The target is a Sigma-70-like protein from Dinghuibacter, possibly a single domain of it.

Target sequence: MPDGQLVALLVKGDFAAYGQLIRRHQLLINKLGFVLTGDRKRASELVVATLMVLWTEREKVKDTIPFPCYLLELIVRLHKRNPPYLSDN

Starting nanobody binder, numbered sequentially along the chain: QVQLVETGGGLVQAGGSLRLSCATSGFTGRIFMVGWYRQAPGKERELVASIIVGVGTKYADSVKGRFTISRDNAKNTISLEMNSLKPDDTAVYYCNIRLARDPYKSNWGQGTQVTVSS

Predicted structure:
């Protein structure tokens, strides 16, 4: 199934489509996390945060650009904001 | 209400093995992430192993090759198989889940003590 069809399903809340998109682009998002942070632990935290935002803000996902480009925009935006990713009590 | 109950902790000699189990209940829907964390006295809680939707399993460097996380959806259980245990593995082990409907919220169990004697 092309990325465009999976994104359409993701926007409608299809968790299986979400999982398939992430699995397909896993190597890319992991590489982006490391390039941005320079550290394996921080990269992992940024990647997980990016996955959480992708899911929770799925209705905002752009279908006018390739999905890998949207992932890049998202992970860069989150890196620049420096939010707490997995920090819990 | 989400409920997590850890079992399987105890006292074991260095080099030994334990299997922790986490029974999950009180929720519906899909799981975003499951994990095992541990906290030794006077130290911060640290991630030991996790399963993340789309990504698969991840392990802390200190346990890689010795510990295995697994999930049984039919039984609603999360397991941590711990082999070649070391005194440094001594800690309270906590199960954690994050649901797809609210992935920012951690849901914790009460913890189970693992003590590894030399």
């Amino acid at each position: 199934m092309p990325d465009g069809q999976l994104v359409a399903l993701l926007v409608k809340g299809d968790f299986a489509a979400y999982g398939q998109l992430i699995r397909r682009h896993q190597l890319l998002i992991n590489k982006l996390g490391f390039v941005l942070t320079g550290d394996r632990k921080r990269a992992s935290e940024l990647v997980v945060a990016t996955l959480m935002v992708l899911w929770t803000e799925r209705e905002k996902v752009k279908d006018t650009i390739p999905f890998p480009c949207y992932l890049l925009e998202l992970i860069v935006r989150l890196h620049k904001r420096n939010p707490p990713y997995l920090s819990d009590n | 209400q989400v409920q997590l109950v850890e079992t399987g902790g105890g006292l074991v000699q260095a080099g030994g093995s334990l299997r922790l189990s986490c029974a999950t209940s009180g929720f519906t829907g899909r799981i975003f992430m499951v994990g095992w964390y541990r906290q030794a006295p006077g130290k911060e809680r640290e991630l030991v192993a996790s399963i993340i939707v789309g990504v698969g399993t991840k392990y802390a460097d200190s346990v890689k090759g010795r510990f295995t996380i697994s999930r049984d959806n039919a039984k609603n259980t999360i397991s941590l198989e711990m082999n070649s245990l070391k005194p440094d593995d001594t800690a309270v082990y906590y199960c954690n889940i994050r649901l797809a409907r609210d992935p920012y919220k951690s849901n914790w169990g009460q913890g189970t003590q693992v003590t590894v004697s030399s």

All structures and binding outcomes here are predictions from computer modelling, not measurements.

## Mutant 1

What do p.Val55Tyr and p.Tyr104Leu together do to affinity? The binder's Val55, in CDR2, touches target Gln26, while its Tyr104, in CDR3, rests against target Met52 and Thr56.

They lower predicted affinity, and the starting design remains the running best. The mutant cannot be placed reliably on the target, so neither mutation can be singled out.

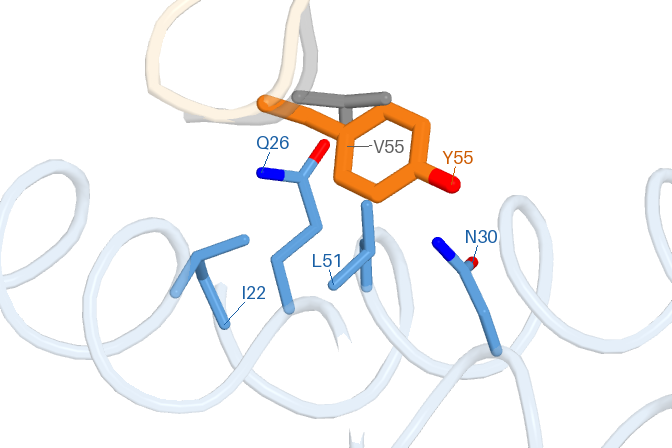
The p.Val55Tyr mutation, overlaid on the earlier pose near target Ile22, Gln26, Asn30 and Leu51, with the old side chain gray, the new one orange and target residues blue. Throughout, dashed lines are the polar contacts of just the one model drawn; a bond that most other predictions lack is treated as absent in the text.

## Mutant 2

Does p.Gly54Pro give better computed affinity than the running best has? This CDR2 glycine only grazes target Gly19 and Arg23.

Yes, predicted affinity is better, and the mutation is kept. Pro54 meets target Phe15 and Gly19 and makes a backbone hydrogen bond to Arg23, although binder Val53 and Ala100 lose touch with Phe15. Replacing flexible glycine may steady the loop against the helix.

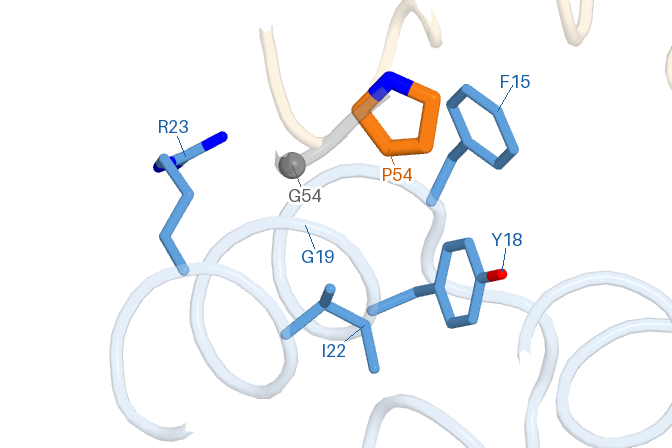
The p.Gly54Pro mutation beside target Phe15, Gly19 and Arg23.

## Mutant 3

What does p.Pro54Tyr do to binding? The proline lies against target Phe15 and Gly19, with its backbone bonded to Arg23.

It greatly weakens predicted binding, so proline stays. No dependable pose emerges. A broad, rigid ring may be hard to accommodate so near the target helix.

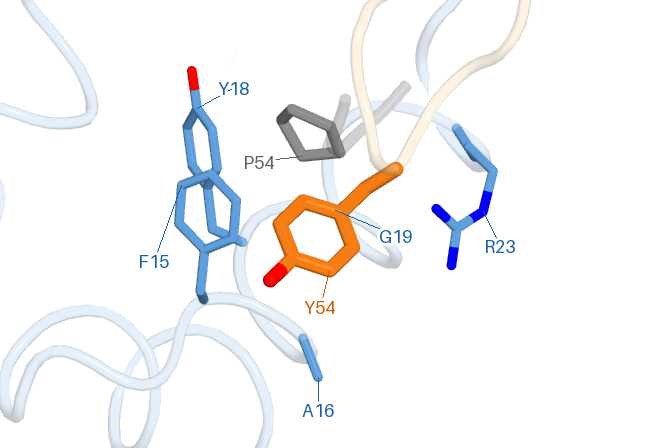
The p.Pro54Tyr mutation, overlaid on the earlier pose near target Phe15, Gly19 and Arg23.

## Mutant 4

What would you expect p.Gly56Met to do to binding strength? This CDR2 glycine has no lasting contact with the target.

It is predicted to strengthen binding greatly, and the mutation is carried forward. Met56 reaches target Gln26, Val47 and Leu51, likely filling a largely hydrophobic space that glycine leaves empty. Binder Ile52, Val55 and Lys58 gain contact with target Val48, Arg23 and Ser44, respectively. Meanwhile, binder Phe32 and Pro54 let go of target Phe15, and the Pro54 hydrogen bond disappears.

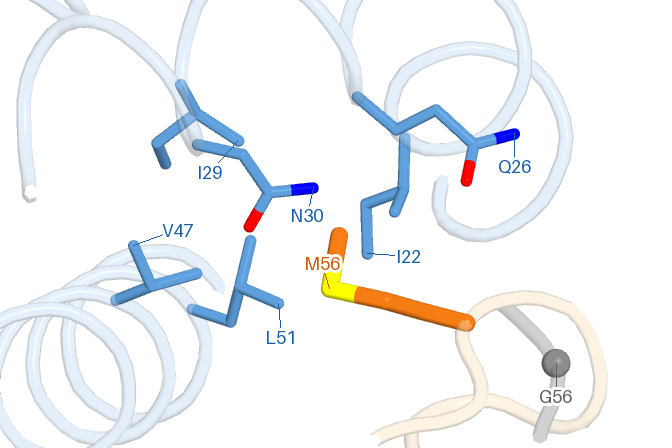
The p.Gly56Met mutation among target Gln26, Val47 and Leu51.

## Mutant 5

Is p.Lys58Leu worth synthesizing if the goal is tighter predicted binding? Lys58, in CDR2, hydrogen-bonds to target Asn30 and lies along Ser44 and Val47.

No, it is predicted to bind worse, and lysine is retained. Leu58 only brushes target Ser44 and Val48. Leucine lacks lysine's reach and its hydrogen-bonding amine, a loss that new contact between binder Ile52 and target Leu51 apparently cannot offset.

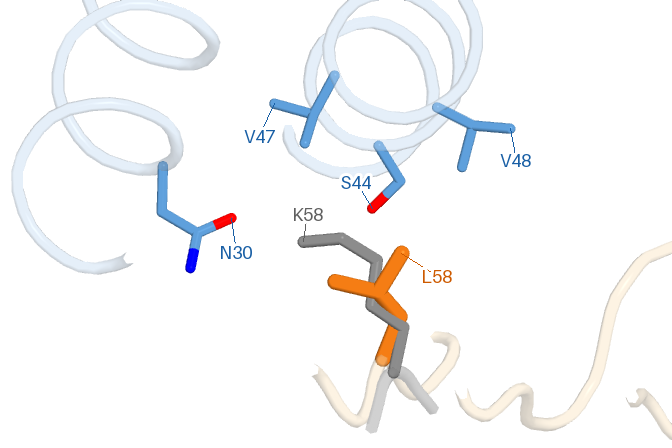
The p.Lys58Leu mutation near target Asn30, Ser44, Val47 and Val48.

## Mutant 6

What is the effect of p.Pro103Ser on binding? This CDR3 proline sits against target Met52 and Thr56.

Negative, and strongly so in the prediction, leaving the running best unchanged. The mutant's position on the target is uncertain. Serine gives up both the nonpolar ring and its backbone constraint, either of which could matter.

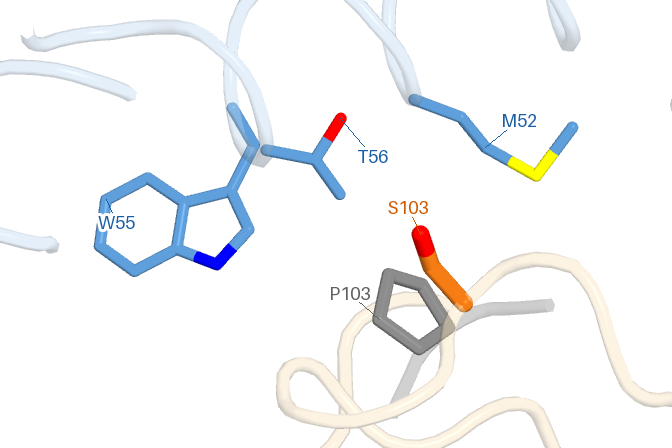
The p.Pro103Ser mutation beside target Met52, Trp55 and Thr56.

## Mutant 7

What happens to affinity with p.Phe32Ile and p.Met56Asn? Phe32, in CDR1, nestles among target Tyr18, Leu51 and Met52, while binder Met56 touches target Gln26, Val47 and Leu51.

Predicted affinity falls sharply, and both mutations are dropped. Modelling yields no trustworthy complex. An aromatic ring is lost and a hydrophobic side chain turns polar, so either or both could be responsible.

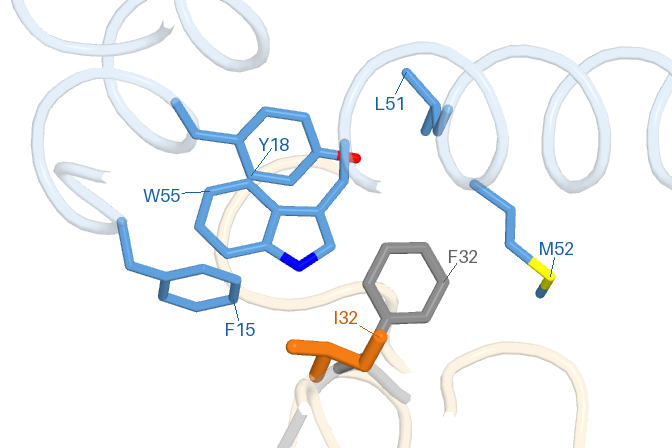
The p.Phe32Ile mutation, overlaid on the earlier pose near target Tyr18, Leu51 and Met52.

## Mutant 8

Does p.Asn96Thr improve on the modelled affinity of the running best? Asn96, at the base of CDR3, makes no persistent target contact.

No, predicted affinity is much poorer, so asparagine stays. Thr96 does not engage the target either, and binder Met56 loses target Val47. The contacts hardly explain so large a drop, though an indirect effect on loop shape is possible.

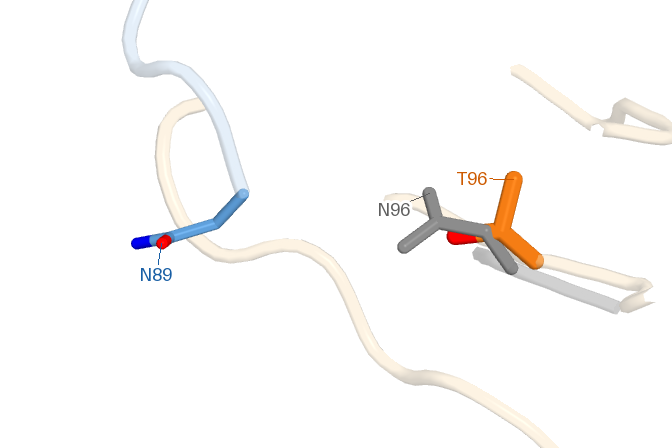
The p.Asn96Thr mutation, shown with target Asn89.

## Mutant 9

What do p.Arg30Leu and p.Phe32Met do to binding? Both sites are in CDR1, where Arg30 touches target Phe15 and Phe32 touches target Tyr18, Leu51 and Met52.

They weaken predicted binding considerably and are discarded. Leu30 still meets target Phe15. Met32 keeps target Tyr18 and Met52 but trades Leu51 for Phe15 and Trp55. A flexible chain may fill this site less well than a flat ring, but the paired mutation at 30 could equally be the cause.

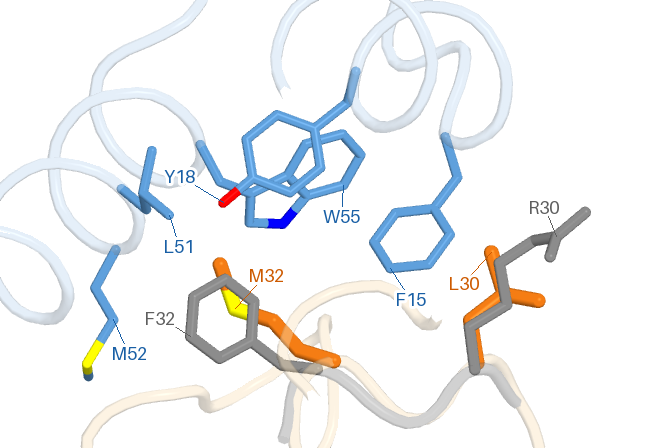
The p.Arg30Leu and p.Phe32Met mutations near target Phe15, Tyr18, Leu51, Met52 and Trp55.

## Mutant 10

How would you expect p.Pro103Lys to affect binding, if at all? The CDR3 proline contacts target Met52 and Thr56.

It is expected to weaken binding a great deal, and proline stays. As with serine, no convincing pose is found. Two quite different replacements now suggest that this spot depends on proline's compact ring or the bend it imposes.

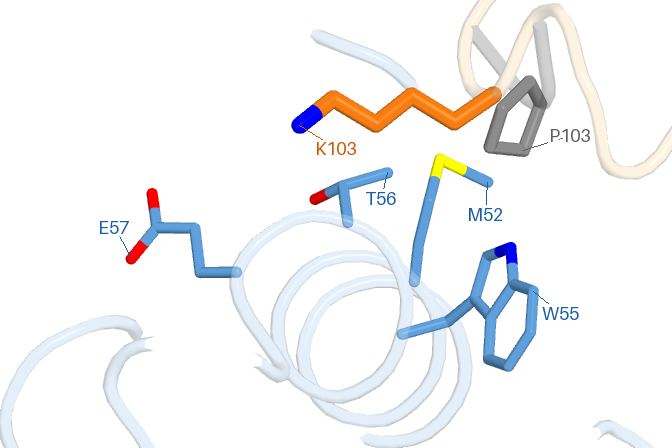
The p.Pro103Lys mutation, overlaid on the earlier pose near target Met52, Thr56 and Glu57.

## Mutant 11

Is p.Arg30Asp worth making, judged by its predicted binding? The CDR1 arginine leans on target Phe15.

Yes, likely worth it: predicted binding improves, and this mutant becomes the running best. Asp30 also touches target Phe15, while binder Lys58 loses target Val47. No new bond explains the gain. A short, negatively charged side chain may simply suit this part of the loop.

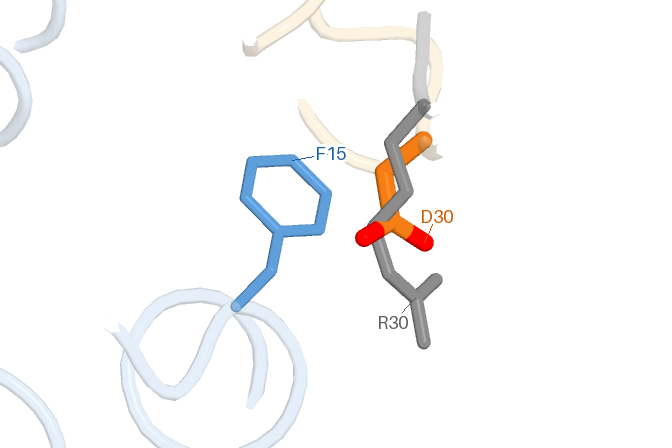
The p.Arg30Asp mutation beside target Phe15.

## Mutant 12

What, is the effect of p.Asp30Val? The aspartate's partner on the target is Phe15.

Negative, by a wide predicted margin, so aspartate remains. Val30 keeps the contact and binder Phe32 also reaches target Phe15, so the contacts do not account for the decline. The position may prefer a polar side chain despite its aromatic neighbour.

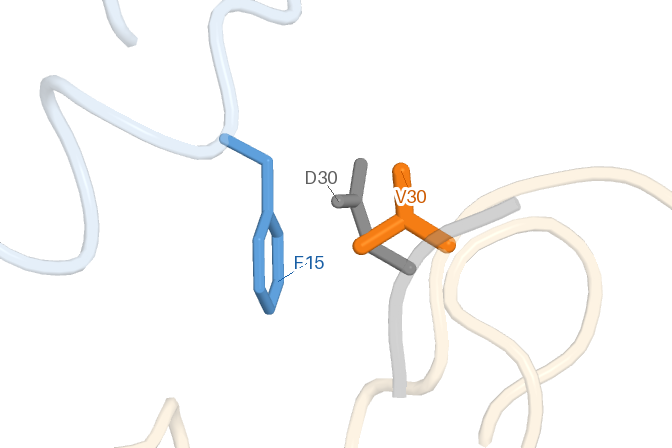
The p.Asp30Val mutation beside target Phe15.

## Mutant 13

What does p.Met56His do to affinity? In the running best, this CDR2 methionine touches target Gln26, Asn30, Val47 and Leu51.

It lowers predicted affinity steeply, and methionine is kept. His56 retains only target Val47 and Leu51. Binder Phe32 shifts from target Leu51 toward Phe15 and Trp55. Also lost are the hydrogen bond from binder Lys58 to target Asn30 and the salt bridge from framework Asp61 to target Arg40. A stiff, polar ring probably fits poorly here and unsettles the wider interface.

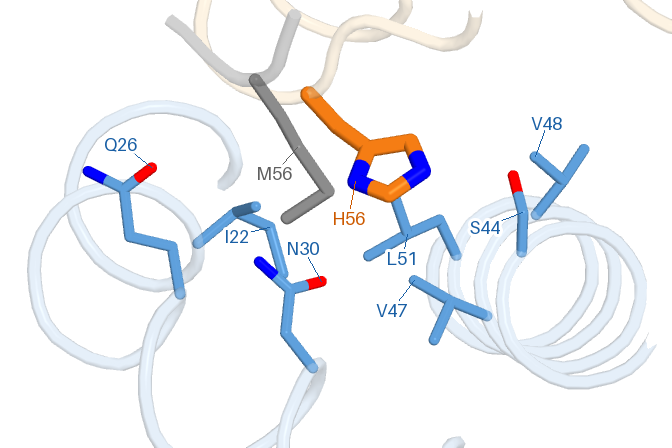
The p.Met56His mutation among target Gln26, Asn30, Val47 and Leu51.

## Mutant 14

Do p.Val34Met and p.Tyr104Gly give better computed affinity than the running best has? Val34, in CDR1, has no regular target contact, while Tyr104, in CDR3, lies against target Met52 and Thr56.

Yes, predicted affinity is better, and both mutations go forward. Met34 stays clear of the target and Gly104 only skims target Met52, but binder Phe32 and Met33 now reach target Val48. CDR1 may be settling more closely, though neither mutation can be credited alone.

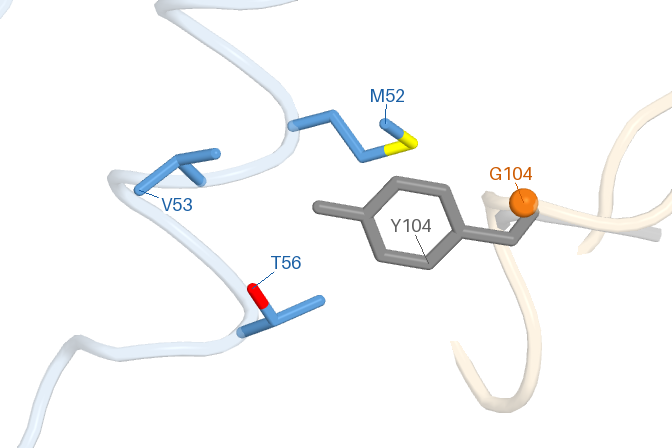
The p.Tyr104Gly mutation near target Met52, Val53 and Thr56.

## Mutant 15

What does p.Ile52Tyr do to binding? This CDR2 isoleucine rests on target Val48.

It weakens predicted binding, so isoleucine stays. Tyr52 touches target Val48 and Leu51, but binder Phe32 and Met33 lose Val48, and binder Val55 loses target Ile22. The larger ring seems to gain its contact at its neighbours' expense.

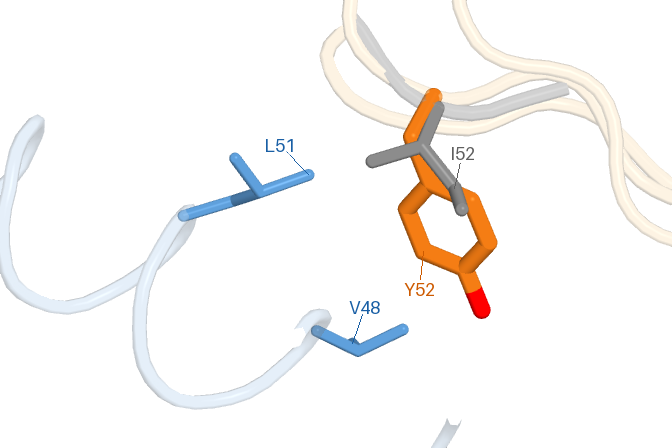
The p.Ile52Tyr mutation beside target Val48 and Leu51.

## Mutant 16

What would you expect from p.Phe32Leu with p.Val55Pro? Phe32, in CDR1, contacts target Tyr18, Val48, Leu51 and Met52, and Val55, in CDR2, contacts target Ile22 and Arg23.

Binding is predicted to be much weaker, and neither is adopted. Leu32 exchanges target Val48 and Leu51 for Phe15 and Trp55, and Pro55 keeps only target Arg23. Binder Ile52 gains target Leu51, but binder Met56 and Pro103 lose target Val47 and Met52, respectively. The hydrophobic fit appears disturbed, perhaps by both mutations.

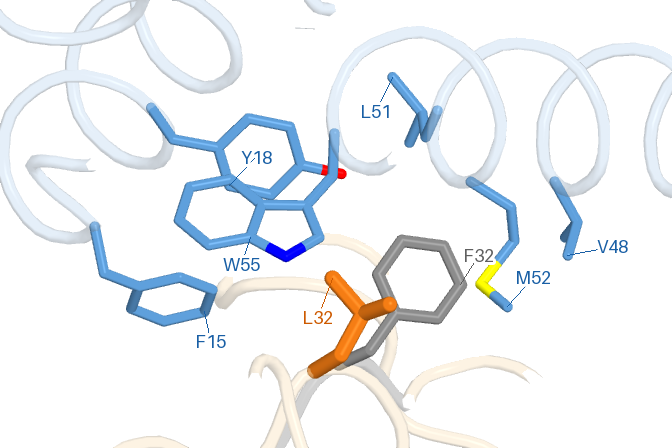
The p.Phe32Leu mutation among target Phe15, Tyr18, Val48, Leu51, Met52 and Trp55.

## Mutant 17

Is p.Pro54Arg worth synthesizing if the aim is tighter predicted binding? By now this CDR2 proline makes only glancing contact with target Phe15.

Probably not; predicted binding looks about the same, and proline is retained. Arg54 just brushes target Arg23, while binder Val53 gains target Ile22 and binder Met33 loses target Val48. Unlike tyrosine's ring, a flexible arginine may be able to bend out of the way.

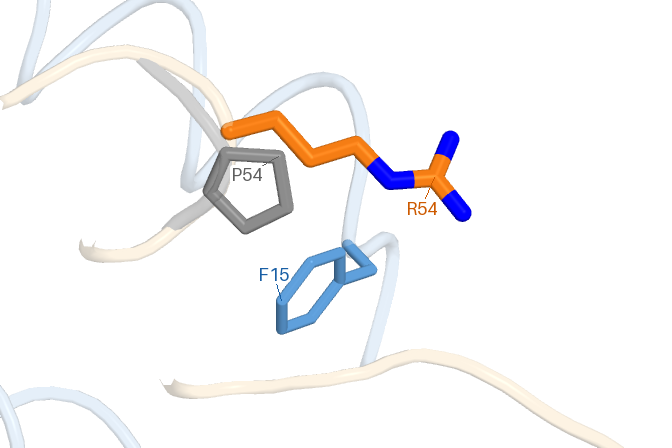
The p.Pro54Arg mutation near target Phe15.

## Mutant 18

How does p.Asp30Tyr affect binding? The CDR1 aspartate adjoins target Phe15.

Negatively, with a large predicted loss, so the running best stands. The mutant has no reliable pose. Together with the valine result, this suggests that added hydrophobic surface is unwelcome here.

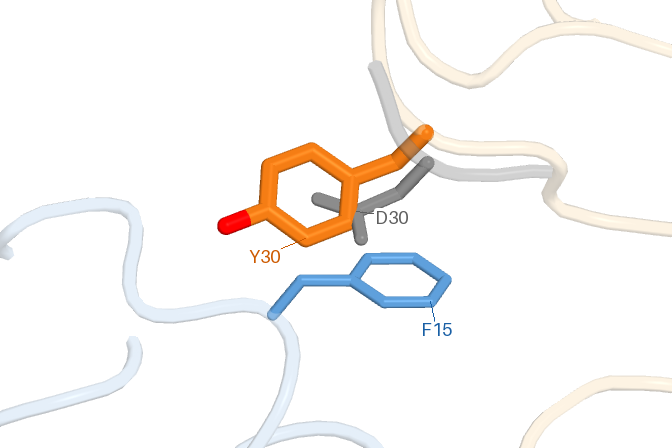
The p.Asp30Tyr mutation, overlaid on the earlier pose beside target Phe15.

## What does this target want from a binder?

The best design overall is mutant 14, which carries p.Arg30Asp, p.Val34Met, p.Gly54Pro, p.Gly56Met and p.Tyr104Gly. It is predicted to bind far better than the starting nanobody, with a confidently modelled interface.

Final sequence: QVQLVETGGGLVQAGGSLRLSCATSGFTGDIFMMGWYRQAPGKERELVASIIVPVMTKYADSVKGRFTISRDNAKNTISLEMNSLKPDDTAVYYCNIRLARDPGKSNWGQGTQVTVSS

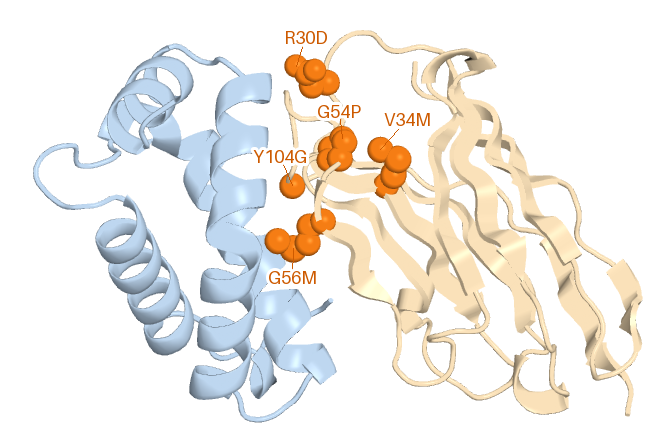
The final complex, with the target pale blue, the binder pale orange and side chains that differ from the start shown as orange spheres.

The predictions favor close hydrophobic packing across the target's helices. Binder position 56 does best with methionine, long and flexible, reaching target Gln26, Val47 and Leu51. Binder Phe32 covers target Tyr18, Val48, Leu51 and Met52, and every mutant replacing it fares much worse, though each carries a second mutation. Binder Met33 and Ile52 share target Val48, while binder Val53 and Val55 cover target Phe15, Tyr18, Ile22 and Arg23. In CDR3, proline is favored at 103 against target Met52 and Thr56, and Ala100 touches target Phe15 and makes a backbone hydrogen bond to Trp55.

Polar residues complete the modelled interface: binder Lys58 bonds to target Asn30, binder Asp61 pairs with target Arg40, and aspartate is the best residue tried at binder position 30. Position 54 accepts proline or arginine, and 104 can be glycine, at least alongside Met34.

The predictions argue against tyrosine at binder positions 30, 52 and 54, valine at 30, histidine at 56, leucine at 58, and serine or lysine at 103. They also favor keeping Asn96, even though it has no lasting contact with the target.